The target is an archaeal DUF1508 domain-containing protein, or possibly one domain of it. Its binding site spans one face of a helix, a neighbouring strand and nearby loops.

Target sequence: MANYKLYRDGEITFTLQAPDNATIAIVSVKSTNSHYQAYLSDLRNHAFKKPVLIYHGQDKKLAITAAQGVARYFARSLDSNFEDKTEIEP

Starting binder, a helical minibinder of 90 residues: MSEEEIERRYEEAKRFLSKISPKNNPKVYETLILFIGFLETLLLLREKGFSKRKIREYKRSFKRMLRKRLRRKFGKKAGEFVFEFLFIDE

In silico complex, binder last:
Amino acid sequence: MANYKLYRDGEITFTLQAPDNATIAIVSVKSTNSHYQAYLSDLRNHAFKKPVLIYHGQDKKLAITAAQGVARYFARSLDSNFEDKTEIEP
Amino acid sequence: MSEEEIERRYEEAKRFLSKISPKNNPKVYETLILFIGFLETLLLLREKGFSKRKIREYKRSFKRMLRKRLRRKFGKKAGEFVFEFLFIDE
């Protein structure tokens, strides 16, 4: 049967979808004043009721990689067999 | 922290998480998700070839954010205890 899917939706966004293609969570990076912030948004409130800051710093690649790492674990916590498509660059 | 130590802490944290209900222990569940995500990110940073200096920067940034979050969620004393517990082997 189909699994949860995690994919990179653009340079700075990681989207987790259920098997029916519903969006479950988004991890994204935003830029403010030469800094980058990575946020996890748990849209179905599996663990977090509000967006969670997971990285704040000056290194864009670090922010994106931190977003990927959290997204992969969050996906795995919901479906140990999730399909990880985040190595595909947009 | 060596890759083997990260993997050991990762597996230990996952076993602990499997015993925690998000409905009964939401603050602990949230904290474990973030901590395990941090460990997975450390592994990913190494896999992608980030320098030790960049990994140390990420670790410092995450610990700062998590410490502040724990103090807010659990209160000053309990939050510090949880933070020290998570990083006792560092």

On the target, the helical part of the site runs from Lys61 to Arg76 and the strand from Val52 to His56, while the loops supply His46, Ala47, Phe48 and Asp59. Every structure and every effect on binding here is computed, not measured. Each mutant is made from the incumbent, the best design so far, and its swaps are carried forward only if it beats that design.

Q: Would the mutant with isoleucine in place of Arg69 bind the target less well than the incumbent?

A: Yes, it is predicted to bind far less well. Arginine, on the binder's third helix, rests against target Val52, whereas isoleucine only grazes target Leu53. Binder Phe50 also loses target Thr65. The shorter, branched side chain may suit this spot poorly, but these small contact changes hardly explain so large a drop.

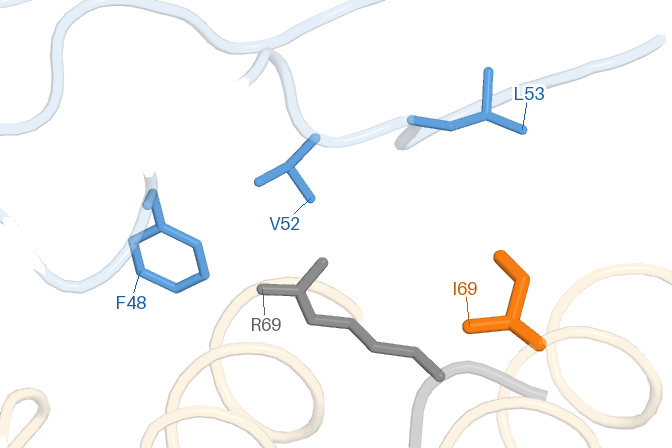
Isoleucine in place of binder Arg69, with the old side chain gray, the new one orange, and target Phe48, Val52 and Leu53 blue. Only one of the repeated predictions is pictured each time, with dashes for its possible hydrogen bonds; the description keeps to bonds found in a majority of the models.

Q: Good or bad for binding: methionine in place of Phe50?

A: Neither, by prediction, so phenylalanine stays. From a binder loop, its ring covers target Lys61, Leu62 and Thr65. Methionine keeps only the first of these, while binder Glu40 gains target Gly69. Another large hydrophobic side chain seems an adequate substitute.

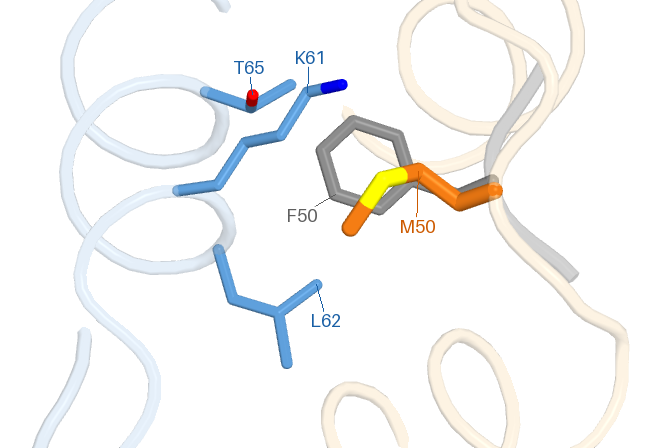
Methionine in place of binder Phe50, beside target Lys61, Leu62 and Thr65.

Q: Does leucine in place of Tyr10 leave binding intact?

A: No, it is expected to impair binding. Tyrosine, on the binder's first helix, hydrogen-bonds to target Arg76. Leucine has no polar group to offer and makes no lasting contact. Binder Leu17 also loses target Tyr73, and binder Glu40 loses its salt bridge to target Arg72, suggesting that the tyrosine helps seat this end of the interface.

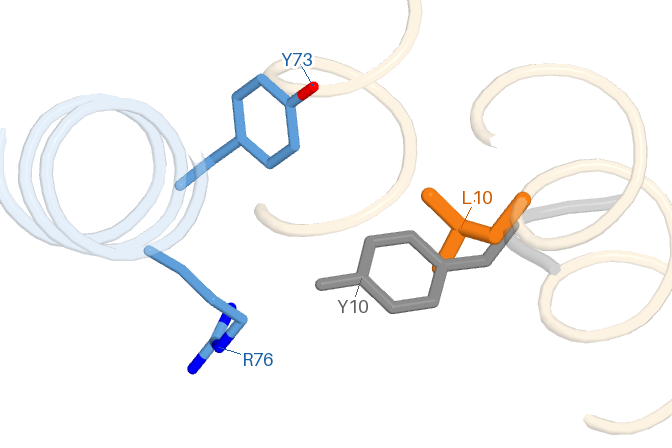
Leucine in place of binder Tyr10, with target Tyr73 and Arg76.

Q: What's methionine in place of Leu34 likely to do to binding?

A: Diminish it, the prediction says. Leucine, on the binder's second helix, touches both Phe48 and Val52 of the target, but methionine holds only the valine. Binder Tyr29 and Ile33 lose target Ala47 and Phe48 respectively, and binder Phe50 loses target Thr65, although binder Glu40 gains target Gly69. Leucine's compact shape probably fits better beside the target loop.

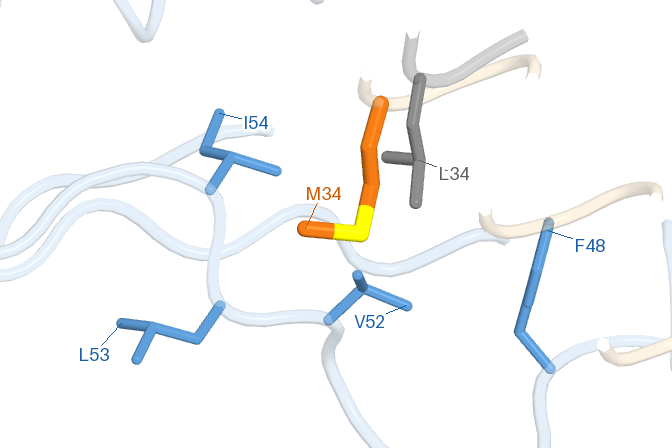
Methionine in place of binder Leu34, near target Phe48, Val52, Leu53 and Ile54.

Q: Should methionine in place of Ser61 go into the affinity-maturation round?

A: Yes; it boosts predicted binding, and this mutant becomes the incumbent. Serine, on the binder's third helix, hydrogen-bonds to the backbone of target His56. Methionine gives up that bond and lies against target Tyr55, while binder Tyr29 gains target His46. Covering an aromatic ring is plausibly worth more here than a hydrogen bond that water could also supply.

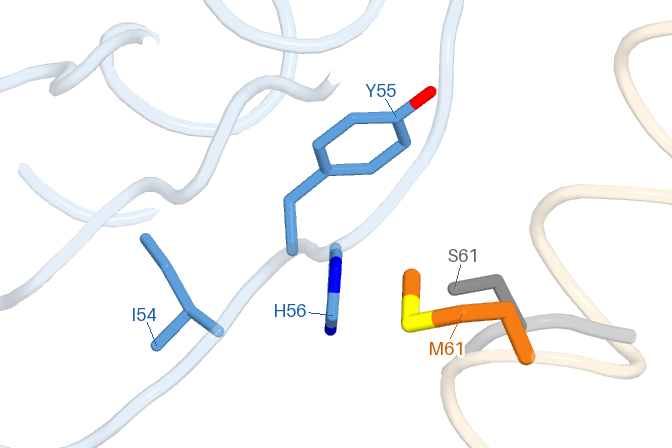
Methionine in place of binder Ser61, alongside target Ile54, Tyr55 and His56.

Q: Could asparagine in place of Gly37, lysine in place of Met61 and aspartate in place of Arg69 cost the binder some of its grip?

A: Yes, the modelled grip loosens drastically. In the incumbent, the glycine skims target Gly69, Val70 and Tyr73, the methionine meets target Tyr55, and the arginine meets target Val52. The mutant cannot be placed reliably on the target, so its contacts are unknown. Crowding and altered charges are possible causes, but no single swap can be blamed.

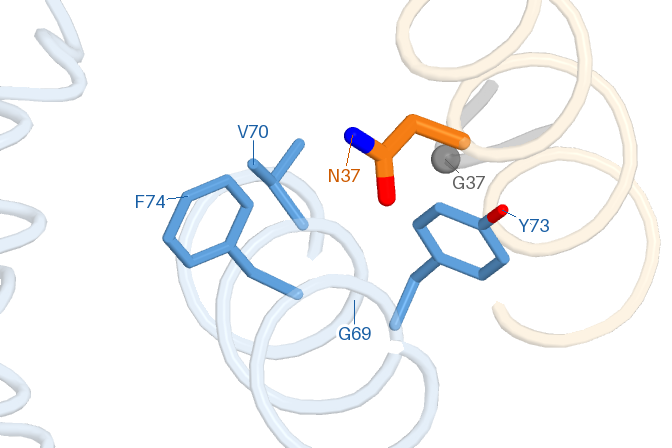
Asparagine in place of binder Gly37, with target Gly69, Val70, Tyr73 and Phe74.

Q: Would the mutant with arginine in place of Leu45 bind less well than the incumbent?

A: Yes, computed binding is much weaker. Leucine, on the binder's second helix, nestles against target Leu62 and Thr65, whereas arginine finds no stable partner. Among other shifts, binder Tyr29 trades target His46 for Ser77, and binder Leu44 loses target Gln68. A charged group appears ill suited to this largely nonpolar patch.

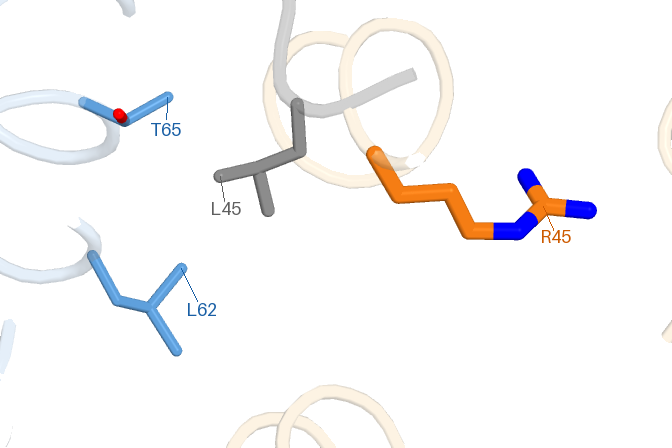
Arginine in place of binder Leu45, opposite target Leu62 and Thr65.

Q: Good or bad for binding: glutamine in place of Phe50?

A: Bad, according to the prediction. The ring's contacts with target Lys61, Leu62 and Thr65 shrink to a brush with Leu62, and small gains by binder Thr41 and Met65 do not compensate. Since the similarly sized methionine is tolerated here, glutamine's polarity is the likelier problem.

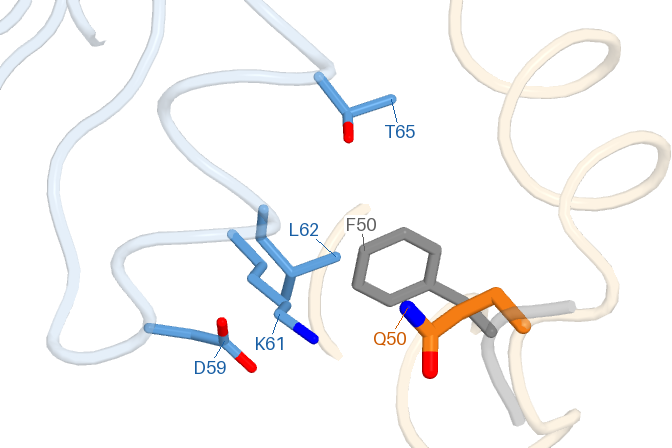
Glutamine in place of binder Phe50, near target Asp59, Lys61, Leu62 and Thr65.

Q: Does proline in place of Leu44 leave binding intact?

A: No, it severely impairs predicted binding. Leucine leans on target Thr65 and Gln68, and proline keeps neither contact. Farther away, binder Tyr10 and Lys14 lose their packing against target Tyr73. Proline lacks the backbone hydrogen that helical bonding needs, so it may distort the binder's second helix, which carries much of the interface.

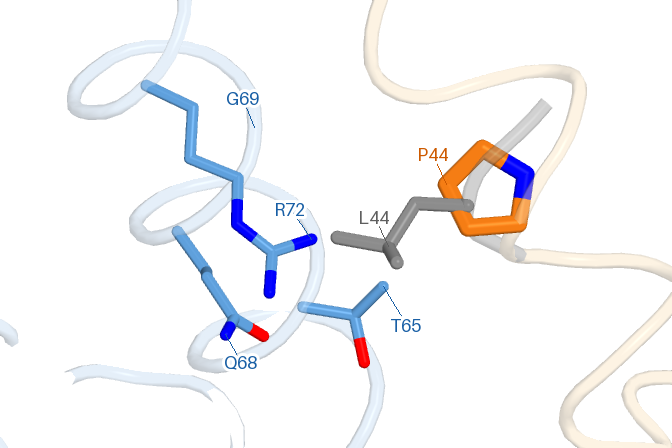
Proline in place of binder Leu44, with target Thr65, Gln68, Gly69 and Arg72.

Q: What's tyrosine in place of Leu44 likely to do to binding?

A: Likely nothing: computed binding is about the same, and leucine stays. Tyrosine keeps target Thr65 and Gln68, adds target Gly69 and Arg72, and hydrogen-bonds to target Gln68 and Glu87. However, binder Tyr10 and Lys14 lose target Tyr73, and Tyr10 loses its bond to target Arg76. Local gains and distant losses may cancel.

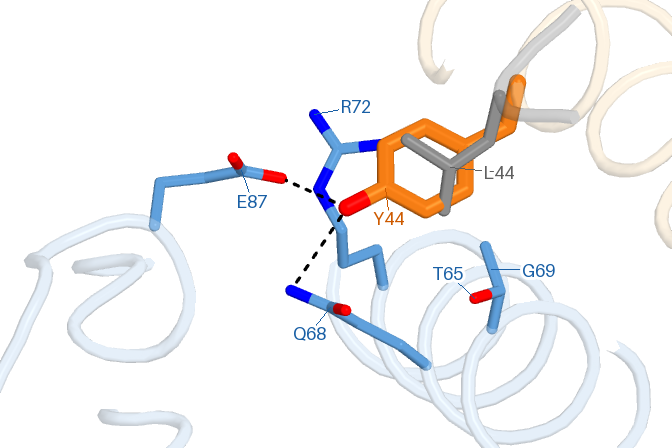
Tyrosine in place of binder Leu44, with target Thr65, Gln68, Gly69, Arg72 and Glu87.

Q: Should asparagine in place of Leu45 go into the affinity-maturation round?

A: No; it is predicted to undermine binding badly. Leucine's contacts with target Leu62 and Thr65 vanish, and binder Tyr29 again lets go of target His46. Asparagine is close to leucine in size but polar. Together with the arginine mutant, this points to a need for hydrophobic character here.

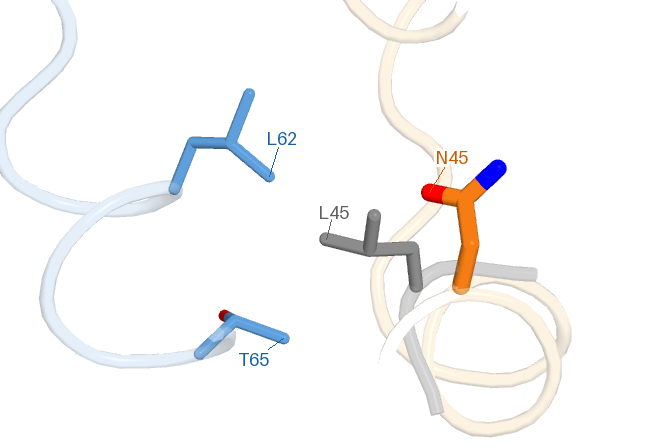
Asparagine in place of binder Leu45, opposite target Leu62 and Thr65.

Q: Could tryptophan in place of Leu34 cost the binder some of its grip?

A: Yes, the predicted grip loosens greatly. Like methionine, tryptophan keeps target Val52 but loses target Phe48. Binder Arg69 also comes away from that valine. Both replacements are hydrophobic, so this position seems to select for shape too, and extra bulk buys no extra contact.

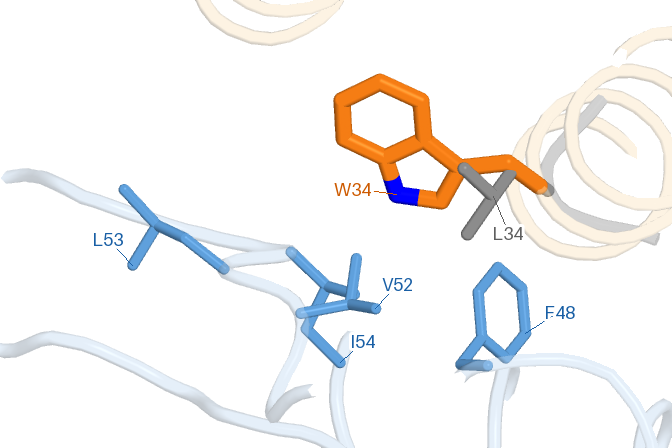
Tryptophan in place of binder Leu34, near target Phe48, Val52, Leu53 and Ile54.

Q: Would the mutant with glutamine in place of Glu30, threonine in place of Ile33 and leucine in place of Ile36 bind less well than the incumbent?

A: No, it is predicted to bind better, and it becomes the incumbent. All three swaps lie on the binder's second helix and keep their target partners: Phe48 for the glutamine, Phe48 and Tyr73 for the threonine, and Tyr73 for the leucine. Glutamine's amide, a hydrogen-bond donor unlike glutamate's carboxylate, adds a bond to the backbone of target Ala47. That may help, but the credit cannot be divided among the swaps. The gain comes even though binder Lys14 and Leu17 draw back from target Tyr73 and binder Arg69 leaves target Val52.

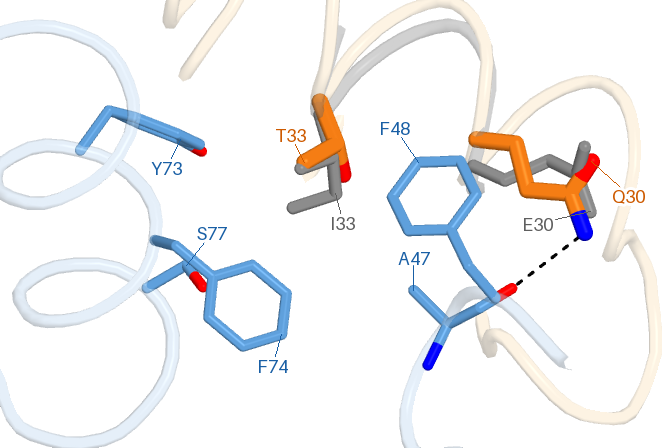
Threonine in place of binder Ile33 and glutamine in place of binder Glu30, with target Ala47, Phe48, Tyr73, Phe74 and Ser77.

Q: Good or bad for binding: tyrosine in place of Leu34, histidine in place of Glu40 and tryptophan in place of Leu45?

A: Very bad, by prediction. No trustworthy arrangement of the complex emerges, so new contacts cannot be read. The mutant gives up the glutamate that forms salt bridges with target Arg72 and Arg76. It also puts large rings where one leucine meets target Phe48 and Val52 and the other meets target Leu62 and Thr65. Any of these changes could contribute.

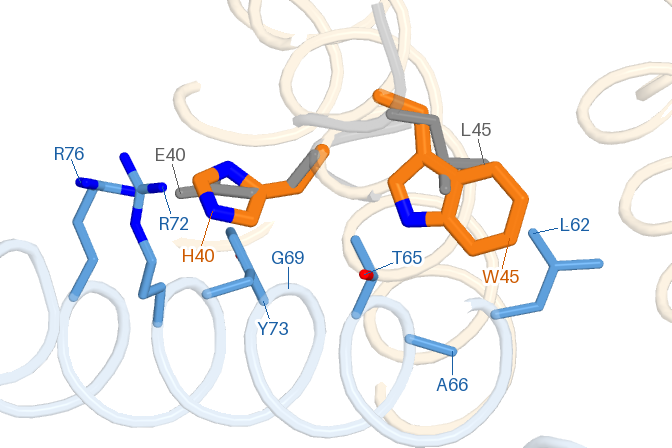
Histidine in place of binder Glu40 and tryptophan in place of binder Leu45, overlaid on the earlier design's pose near target Leu62, Thr65, Arg72, Tyr73 and Arg76.

Q: Does isoleucine in place of Leu17 leave binding intact?

A: Yes, and it improves modelled binding, making this mutant the incumbent. On the binder's first helix, both side chains merely brush target Tyr73, and nothing shifts elsewhere in the interface. The contacts do not explain the gain.

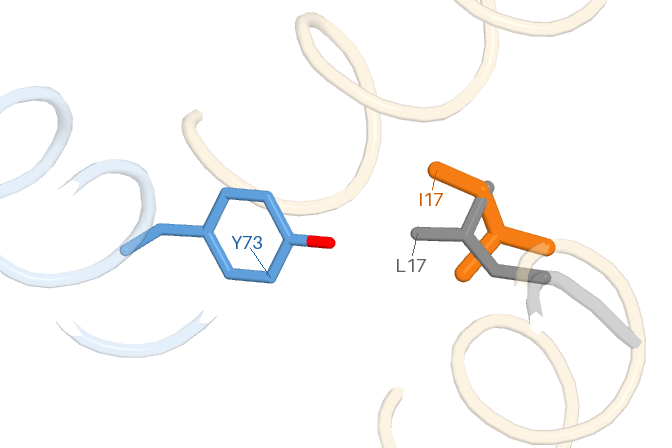
Isoleucine in place of binder Leu17, next to target Tyr73.

Q: What's histidine in place of Lys54 likely to do to binding?

A: It is expected to diminish it. Lysine, on the binder's third helix, forms a salt bridge with target Asp59. Histidine makes only glancing contact with target Asp59 and Leu62, and binder Tyr29 loses target His46. Being shorter and mostly uncharged at neutral pH, histidine probably cannot replace the charge pairing.

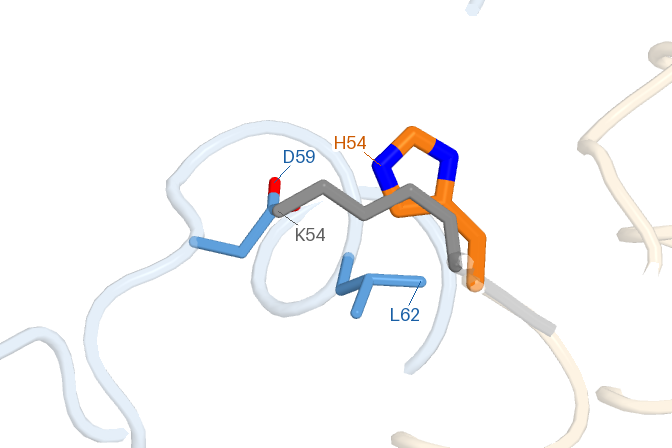
Histidine in place of binder Lys54, beside target Asp59 and Leu62.

Q: Should isoleucine in place of Gly37, valine in place of Glu40 and leucine in place of Thr41 go into the affinity-maturation round?

A: No; together they sharply undermine predicted binding. Isoleucine presses on target Val70 and Tyr73, which glycine only skims, and leucine extends threonine's contact with target Ala66 to target Gly69 and Val70. Valine keeps only target Tyr73, forfeiting the salt bridges to target Arg72 and Arg76, and binder Tyr10 loses target Tyr73 and Arg76. Lost charge pairing or crowding between the helices may outweigh the added hydrophobic contact, though neither is tested alone.

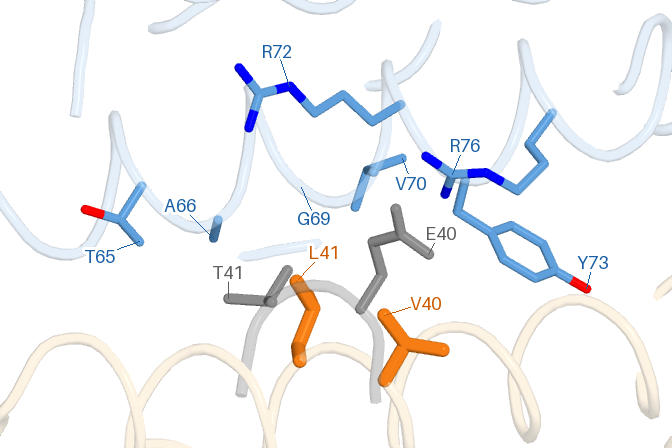
Leucine in place of binder Thr41 and valine in place of binder Glu40, with target Ala66, Gly69, Val70, Arg72, Tyr73 and Arg76.

Q: Could leucine in place of Met65 cost the binder some of its grip?

A: No, the computed grip stays about as before, and methionine is retained. From the binder's third helix, either side chain lies across target Leu53, Ile54 and Tyr55. Binder Arg69 gains target Phe48 without evident benefit. The strand seems to accept either hydrophobic shape.

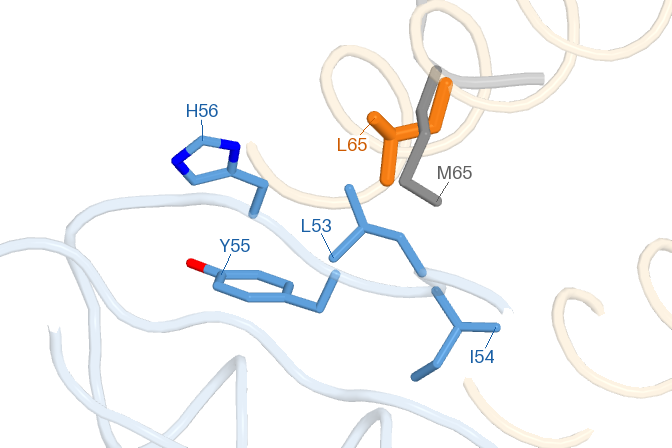
Leucine in place of binder Met65, along target Leu53, Ile54, Tyr55 and His56.

The best design overall carries isoleucine in place of Leu17, glutamine in place of Glu30, threonine in place of Ile33, leucine in place of Ile36 and methionine in place of Ser61. It is predicted to bind far better than the starting binder, with a confidently modelled interface.

Final sequence: MSEEEIERRYEEAKRFISKISPKNNPKVYQTLTLFLGFLETLLLLREKGFSKRKIREYKRMFKRMLRKRLRRKFGKKAGEFVFEFLFIDE

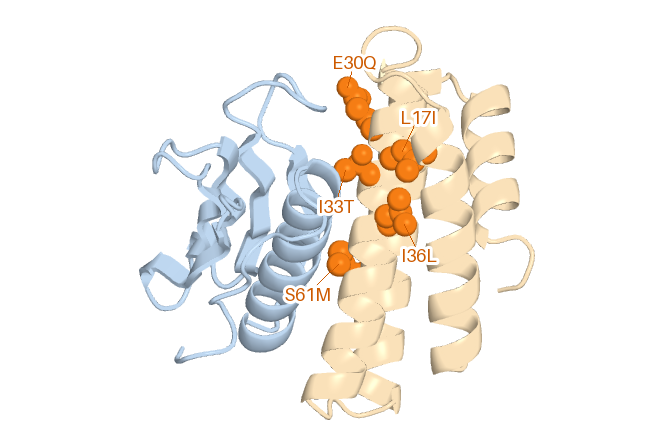
The whole final complex, with the target pale blue, the binder pale orange and the side chains that differ from the start as orange spheres.

Against this target, the predictions favor well-fitted hydrophobic side chains flanked by polar contacts. Binder position 34 does best with leucine against target Phe48 and Val52, as does position 45 against target Leu62 and Thr65. Along the target strand, methionine beats serine at binder position 61, and methionine or leucine serves at 65. Binder position 50 accepts phenylalanine or methionine, and 44 accepts leucine or tyrosine.

The favored polar contacts pair binder Lys54 with target Asp59 and binder Tyr10 with target Arg76. Binder Glu40, facing target Arg72 and Arg76, and the small Gly37 and Thr41 beside it also look worth keeping, though they are changed only in combinations. Binder Gln30, Thr33 and Leu36 are favored as a set near target Ala47, Phe48 and Tyr73, while binder Ile17 and Arg69 are preferred for reasons the contacts leave unclear.

In the binder, the predictions argue against polar side chains at 45 and 50, longer or bulkier ones at 34, proline at 44, and trading salt bridges for hydrophobic bulk opposite the target helix.